Designing a minibinder for Copper resistance protein B

The target is Copper resistance protein B, or possibly one domain of it: MKQLKLSKSFSLLMLTGASLISFPLLAQSEMAQMNSAKMQPQGGSAPKDARDPHAYSAGTTLTEGPYALEGNERLTLADEHPFYALLGDRLEYNEQANAGVFDLQAWYGTTFDRLVIKTEGDFSEGSIEENQTDILWGHAVSAYWDTQAGVRLDYNKEGENRQWLAFGLQGLAPYWFELDMTAYVGERGNTAFTLEAEYELLLTQKLIIQPRAEITLYGKKDKQNELGSGLSSSAIGFRVRYEFTRQFAPYIGVEWSNKFGNTADYATSRGQSSNNTAFVAGIKFWF

The starting binder is: MEILAFFVLDNGRPQPIFVVRDDDGKVEYMSAPHFIRNAHFYGITPQEAARELEEHLEAYEEARR

The predicted pose of the binder on its target:
């Protein structure tokens, strides 16, 4: 039954997969640190003929005990069926900006290979001001990490639209922080990098504090979109969320956002602050 | 959700497998990546699922020695 009908929770898993390994050295260091003393969990699907009658854990085998497979029965994993999910990570109002913010994801495919669509943007005065949509192939490389590759499409109401190739890593870092890291290569040598980190602090079974942080860097200045090179922006926030159900959770919070370098200069030249504190309110949902 | 059993398929690359009873009472076999990525289906956080995986792997390693 693990096809298509996600009724409870896939959203957090999609949020928990990311991406340290755009850089082999960093990736190698993180993996070694996490797994130095133990057998490491593998990614990928079970091998063909993975049935080993002597495979064993905790006194249970595939050939003996309450979960033994009969005769020539093959082990069939839930992983082998496609699934889908829609996650509304944030549908929120930012009081300082007087704007709506949306951050949505959808995916379809198996646990190991899936189409992932992420879209994020803001909305004010009856229209979308900015939107970024990533269309990615996601591939599980371990129990905790996915690689992602695809394209990013930017919409800018007051600037230039951009298109990028995207290469990302998503997963659980040491201490179980959720990380999402993506590198982008665009036209004319434009490059970008984003890092998003989240954690869920359970105050009760239904009341959660979610710290969230993100940074964005660009390799090349983009005057038409008012983006500087180097570290361009960051945001850090805390959201308190109540899970009426696992699929529906309103929240309130505070977010501190900052612009740096020439990105900050563009903002101040328009009379805007380079740093802001905002109250936010919104909902998190998934299907 | 209830974790009923844990074993490792070892055809040169160890592959942890969970046996899980879902909320509908159905018994399913799943890999570690599936268990972690779909923890919410089974009523646990990714942090709880990661802890379960690591604890079961540790027990498996001790039993193998």
């Amino acid at each position: 039954m693990k096809q298509l009908k996600l009724s409870k929770s896939f959203s957090l898993l999609m949020l928990t997969g990311a991406s340290l390994i755009s850089f082999p050295l960093l990736a190698q260091s993180e993996m070694a640190q996490m797994n130095s003393a133990k057998m490491q969990p593998q990614g990928g699907s079970a091998p063909k003929d993975a049935r080993d009658p002597h495979a064993y854990s905790a006194g249970t085998t595939l050939t003996e005990g309450p979960y033994a497979l009969e005769g020539n029965e093959r082990l069939t994993l839930a992983d082998e069926h496609p699934f889908y999910a829609l996650l509304g990570d944030r549908l929120e109002y930012n009081e300082q900006a007087n704007a709506g913010v949306f951050d949505l994801q959808a995916w379809y495919g198996t646990t190991f290979d899936r189409l992932v669509i992420k879209t994020e943007g803001d909305f004010s005065e009856g229209s979308i001001e900015e939107n970024q949509t990533d269309i990615l192939w996601g591939h599980a490389v371990s129990a905790y990490w996915d690689t992602q590759a695809g394209v990013r499409l930017d919409y800018n109401k007051e600037g230039e639209n951009r298109q990028w190739l995207a290469f990302g890593l998503q997963g659980l870092a040491p201490y179980w922080f959720e990380l999402d890291m993506t590198a982008y290569v665009g036209e004319r040598g434009n490059t970008a990098f984003t890092l998003e980190a989240e954690y869920e602090l359970l105050l009760t079974q239904k009341l959660i504090i979610q710290p969230r942080a993100e940074i964005t860097l660009y390799g090349k200045k983009d005057k038409q979109n008012e983006l500087g090179s180097g570290l361009s922006s960051s945001a850090i926030g805390f959201r308190v969320r109540y899970e009426f159900t696992r699929q529906f959770a309103p929240y309130i919070g505070v977010e501190w956002s900052n612009k740096f370098g020439n990105t900050a200069d563009y903002a101040t030249s328009r009379g805007q602050s380079s740093n802001n504190t905002a109250f936010v309110a919104g909902i998190k949902f998934w299907f | 959700m209830e974790i009923l059993a844990f074993f490792v398929l070892d055809n040169g690359r160890p592959q942890p497998i969970f046996v899980v009873r879902d909320d509908d009472g159905k018994v399913e076999y799943m890999s570690a990546p599936h268990f972690i990525r779909n923890a919410h289906f089974y009523g646990i956080t990714p942090q709880e699922a990661a802890r379960e995986l690591e604890e079961h792997l540790e027990a498996y390693e001790e039993a193998r020695r």

All structures and outcomes here are model predictions, and none has been checked by experiment.

Q: What does E61D, in the binder's second helix, do to the starting design?

A: The ranking is essentially unchanged. Neither glutamate nor the shorter aspartate holds a steady contact with the target. The pose shifts and binder A63 meets target Y56, but the starting design remains the running best.

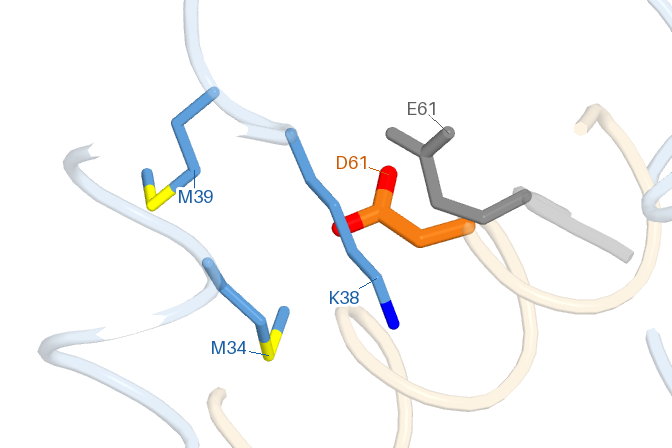
E61D near target M34, K38 and M39, with the old side chain gray, the new one orange and target residues blue. Only one of the repeated predictions is pictured each time, with dashes for its possible hydrogen bonds; some don't hold up in repeat predictions, and the text doesn't count them.

Q: How does D10A+D23N, in the first strand and a loop, compare?

A: It ranks about level and is not kept. Neither aspartate engages the target, and of the replacements only A10 grazes it, at Q42. Elsewhere, new contacts with target A143, R114 and W286 come with lost ones at L172, W176 and Y199.

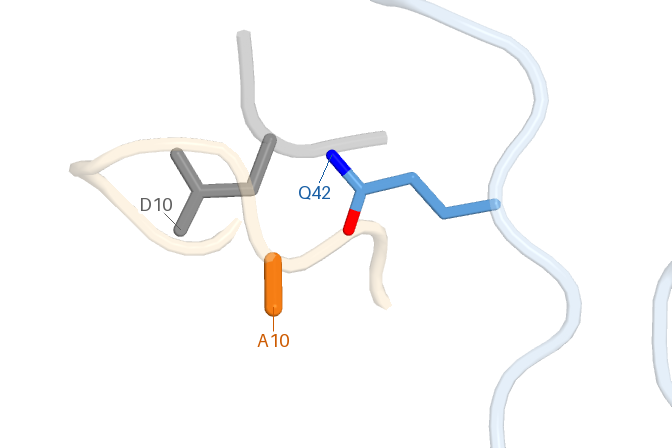
D10A beside target Q42.

Q: What follows from R13N, in the loop after the first strand?

A: Predicted affinity holds steady, so the running best stands. Neither side chain has a lasting target contact, which suggests that the positive charge contributes little.

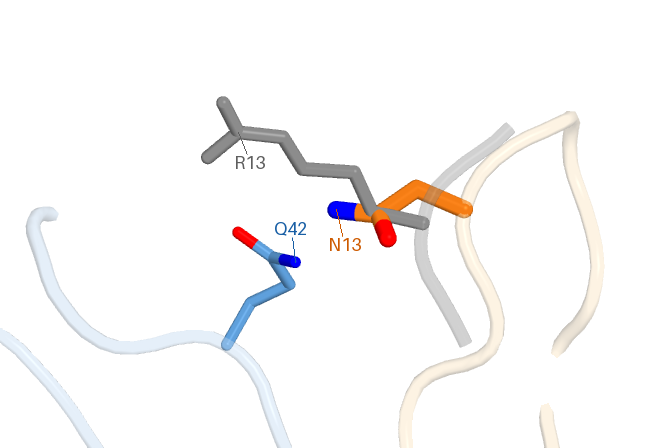
R13N beside target Q42.

Q: And R13A at the same position?

A: Again there is no real change, and the mutation is dropped. Alanine also stays clear of the target. Position 13 appears tolerant of both size and polarity.

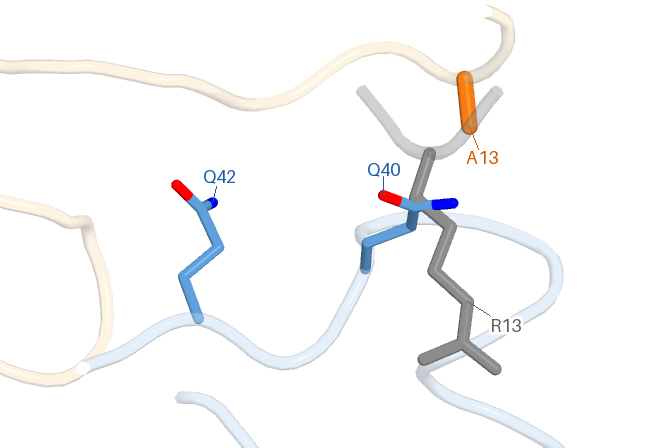
R13A with target Q40 and Q42.

Q: How does E28D+Y60W, in the third strand and second helix, fare?

A: The variant ranks alongside the running best and is set aside. Binder D28 gives up the glutamate's faint touch on target K2 and A78, while the larger ring of W60 reaches target Y56. An added aromatic contact evidently does not guarantee a predicted gain.

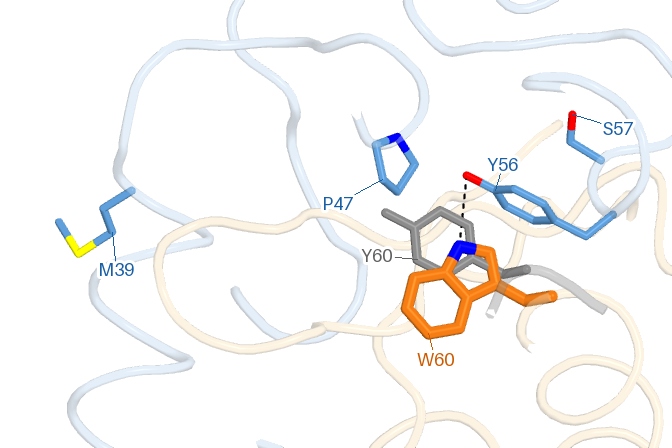
Y60W with target M39, P47, Y56 and S57.

Q: What happens with R13E+P33V+H40Y, in a loop and the first helix?

A: Predicted affinity rises, and this becomes the running best. Binder V33 keeps the proline's contacts with target F112 and A143 and adds T111. Where binder H40 only brushed the target, Y40 rests against L87 and W286, a hydrophobic surface suited to a larger aromatic ring. Binder E13 newly meets target P24 and Q28.

As the pose shifts, binder R37 trades hydrogen bonds to the backbone of target S142, A143 and W145 for bonding to that of T111. Better nonpolar packing is a plausible cause of the gain, but no mutation can be credited alone.

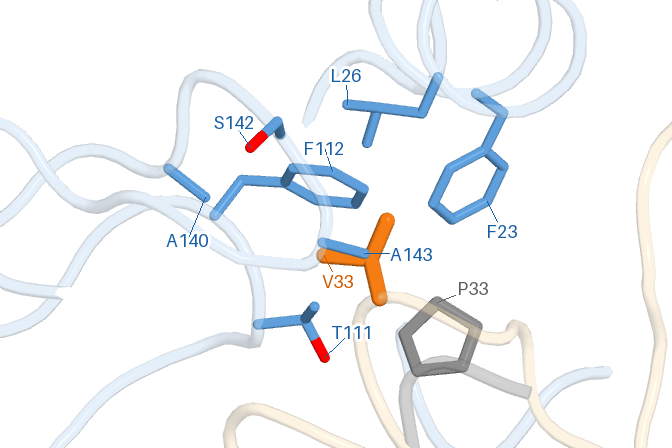
P33V with target residues including T111, F112, A140 and A143.

Q: What does Q47P do near the start of the second helix?

A: It ranks higher and is carried forward. Binder Q47 lay against target L172 and W176, whereas proline lies against L172 and E178. Binder Y40 also gains a backbone hydrogen bond to target W286. Proline often fits a helix's first turn, and its compact, rigid ring may steady this end against the target.

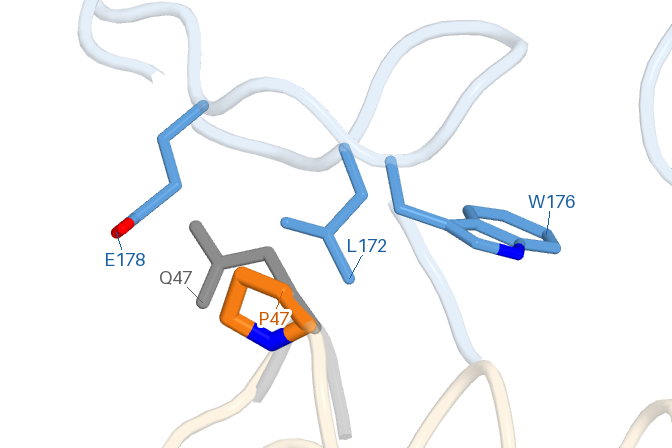
Q47P with target L172, W176 and E178.

Q: How does P47F+E62W+R64W, all in the second helix, compare?

A: It brings a large predicted loss and is discarded. Binder F47 meets target W176 but abandons L172 and E178. At previously uninvolved positions, binder W62 grazes target A50 and R51, and W64 touches target P53.

Binder P46 also leaves target L172, binder R51 leaves target W176, and the backbone bond from binder Y40 to target W286 disappears. Bulk at 47 may unseat this region, though the tryptophans could share the blame.

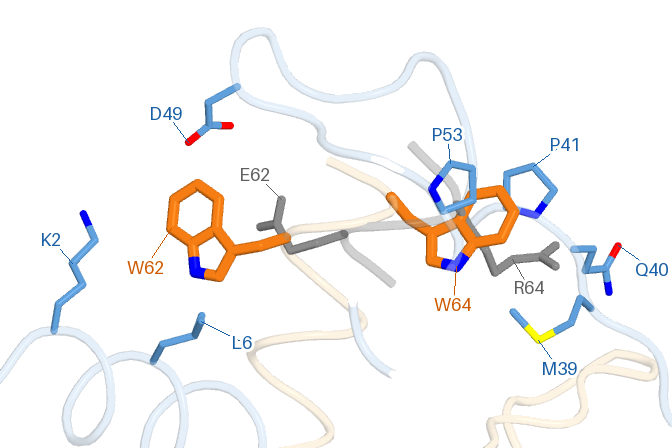
R64W and E62W with target residues including M39, D49 and P53.

Q: What is the effect of A5Q, in the first strand?

A: The ranking barely moves, and alanine stays. It sits against target Y67, whereas the longer, polar glutamine only skims T61, E64 and Y67. A new hydrogen bond from binder R21 to target Y67 may compensate.

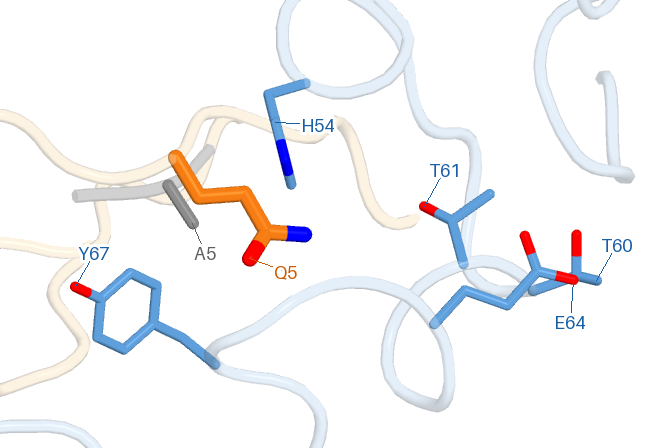
A5Q with target H54, T60, T61, E64 and Y67.

Q: How does Q15L+F41N, in the second strand and first helix, fare?

A: The result is a predicted gain, and both mutations join the running best. Position 15 has no steady target contact before or after. Binder N41 retains the phenylalanine's contact with target F83 and adds a hydrogen bond to the backbone of target Y84. An amide suits a strand with an available backbone group, making N41 the likelier contributor, although it is not tested alone.

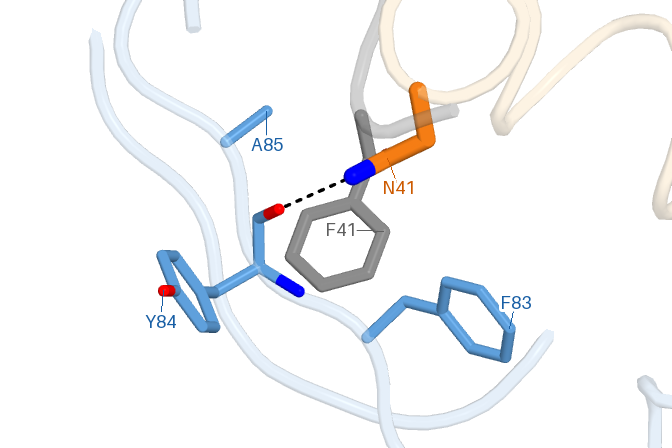
F41N with target F83, Y84 and A85.

Q: What comes of A5D+F7K, both in the first strand?

A: Predicted affinity stays about the same, and neither is kept. Binder D5 still lies against target Y67. Binder K7 loses the phenylalanine's contact with target T60 but keeps L62, perhaps through the nonpolar stem of lysine. This strand seems able to accommodate charge.

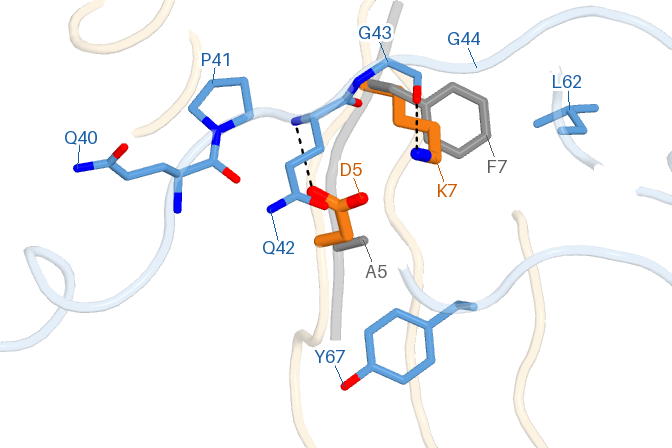
F7K and A5D with target residues including Q42, L62 and Y67.

Q: What about E55Y+A59L+E62Q, along the second helix?

A: This variant effectively ties with the running best and is dropped. None of the original residues has a steady target contact, and afterward only binder Y55 brushes target Q28. Hydrophobic groups probably offer little where they have no partner.

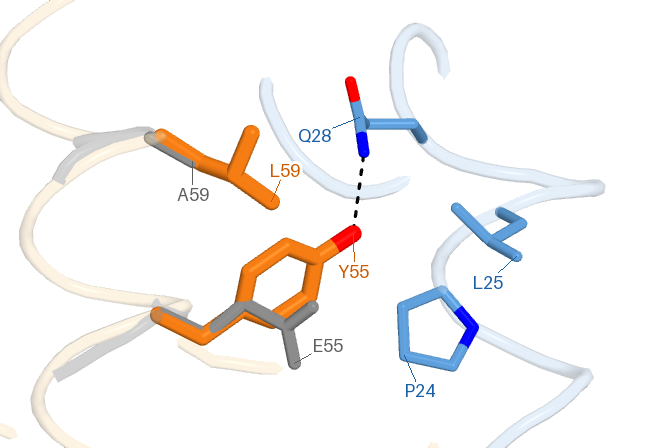
A59L and E55Y with target P24, L25 and Q28, the old binder laid onto the new pose.

Q: How does L4N+F7L, in the first strand, compare?

A: It ranks lower and is not retained. Binder N4 keeps the leucine's contact with target Y67 and adds hydrogen bonds to target T60 and the S57 backbone. Binder L7 moves to target Y56, leaving the phenylalanine's partners T60 and L62.

Binder A5 also loses target Y67, and binder E54 loses its hydrogen bond to target W176. The rearrangement may cost more than the new bonds return. Since the variant with K7 held level, losing the aromatic ring is an incomplete explanation.

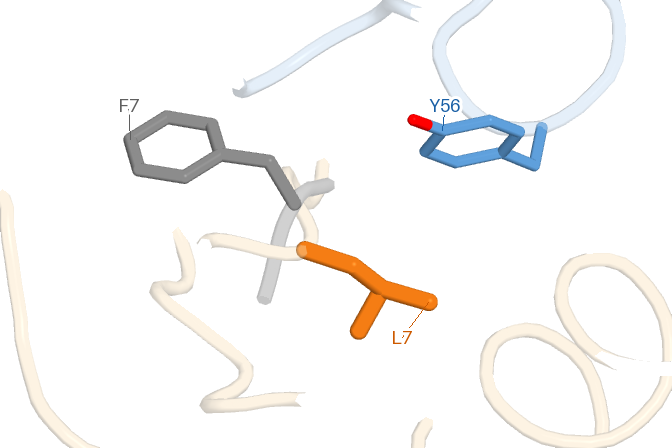
F7L with target Y56, the old binder laid onto the new pose.

Q: What does L15Q+Y40P+E58Q do, across the second strand and both helices?

A: Predicted affinity falls sharply, and the running best is unchanged. Binder Y40 lay against target L87, W107 and W286, with a backbone hydrogen bond to W286; proline keeps only the packing against W286. Binder Q15 newly touches target M39, and position 58 remains out of contact.

Y40P is the main suspect, though it is not isolated. It removes a broad ring, and proline, lacking a backbone NH, can distort a helix beyond its first turn.

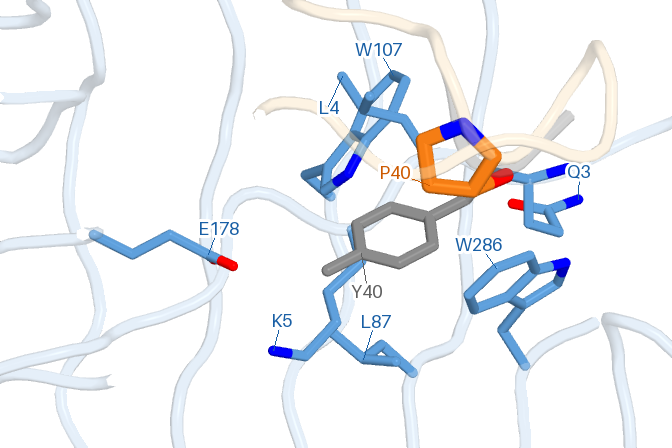
Y40P with target residues including L87, W107 and W286.

Q: What follows from L53Y, in the second helix?

A: There is no appreciable predicted gain or loss, so leucine stays. Both side chains rest on target Y144, suggesting that either an aliphatic or an aromatic group serves. Binder E54 loses its hydrogen bond to target W176 here too, so that bond seems dispensable.

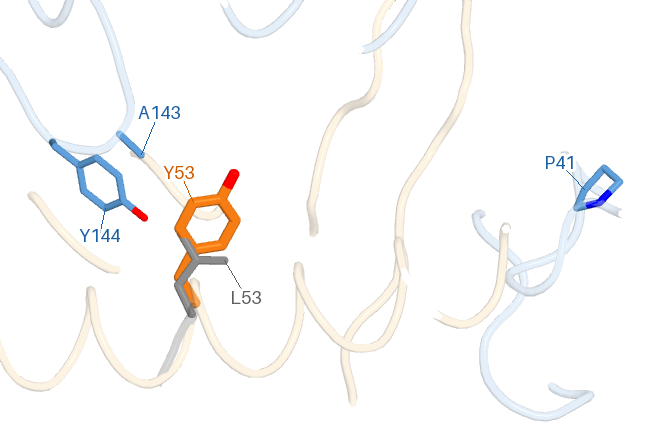
L53Y with target P41, A143 and Y144.

Q: How does F6Y+L15M+R51V, in the first two strands and second helix, fare?

A: The variant ranks lower and is left behind. Binder Y6 meets target Y56 where phenylalanine only grazed S57, and binder M15 brushes target L77 where leucine had no steady partner. Binder V51 scarcely reaches target W176, which the arginine lay against. A short, branched valine covers an indole ring poorly and is less suited to a helix, which may explain the loss, though the mutations cannot be separated.

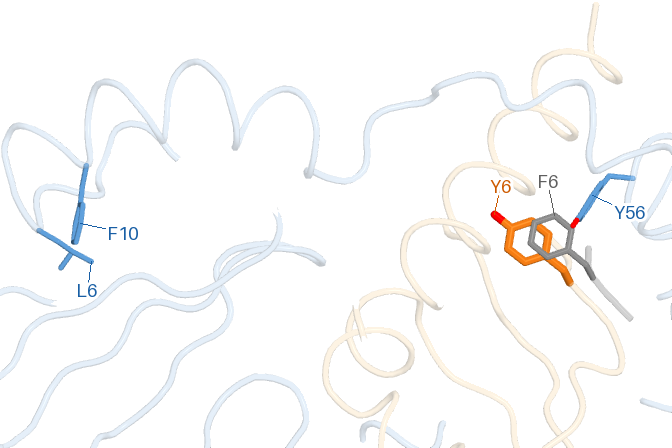
F6Y with target L6, F10 and Y56.

Q: What is the effect of S31L, in the third strand?

A: Predicted affinity falls, and serine is retained. Binder S31 hydrogen-bonds to target D79 through both side chain and backbone. Leucine loses that bonding and leans on target L77 and F112, while binder I17 loses its hold on target L77. The new hydrophobic contacts apparently cannot replace a small hydroxyl partner for the aspartate.

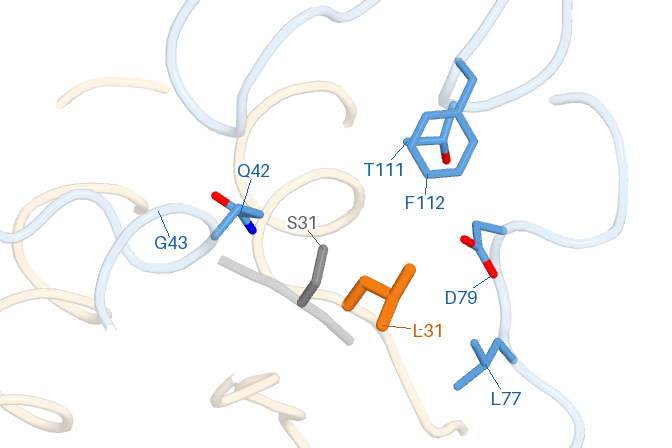
S31L with target residues including L77, D79 and F112.

The best design overall carries R13E+Q15L+P33V+H40Y+F41N+Q47P and ranks far higher than the start, with a confidently predicted interface. Its sequence is: MEILAFFVLDNGEPLPIFVVRDDDGKVEYMSAVHFIRNAYNYGITPPEAARELEEHLEAYEEARR

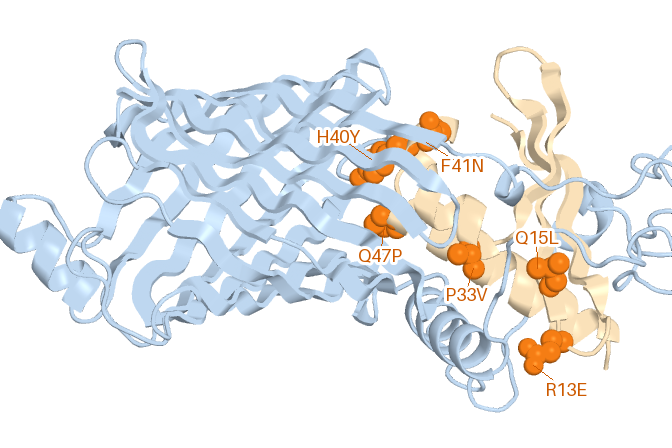
The whole final complex, with the target pale blue, the binder pale orange and side chains that differ from the start as orange spheres.

For this target, the predictions favor nonpolar packing combined with well-placed polar groups. In the binder's first helix, that means a compact hydrophobic residue at 33 against target T111, F112 and A143, an aromatic ring at 40 against target L87, W107 and W286, and an amide at 41 for the target Y84 backbone. These preferences are inferred from combined mutations. Single mutations support a small hydrogen-bonding residue at 31 for target D79 and proline at 47 beside target L172 and E178.

The second helix seems best with a long side chain at 51 over target W176 and leucine or tyrosine at 53 against target Y144. Binder Y29, H34 and R37 are never varied, but the model has them bonding to the target's Y67 and A78 backbone, to T111, and to D146, respectively. The first strand lies along target L62 and Y67 and tolerates some substitution.

The predictions discourage leucine at 31 and, less certainly, proline at 40, bulk at 47, valine at 51 and the L4N+F7L pairing. Changes at positions with little target contact, such as 10, 23, 55, 59 and 61, show no predicted benefit.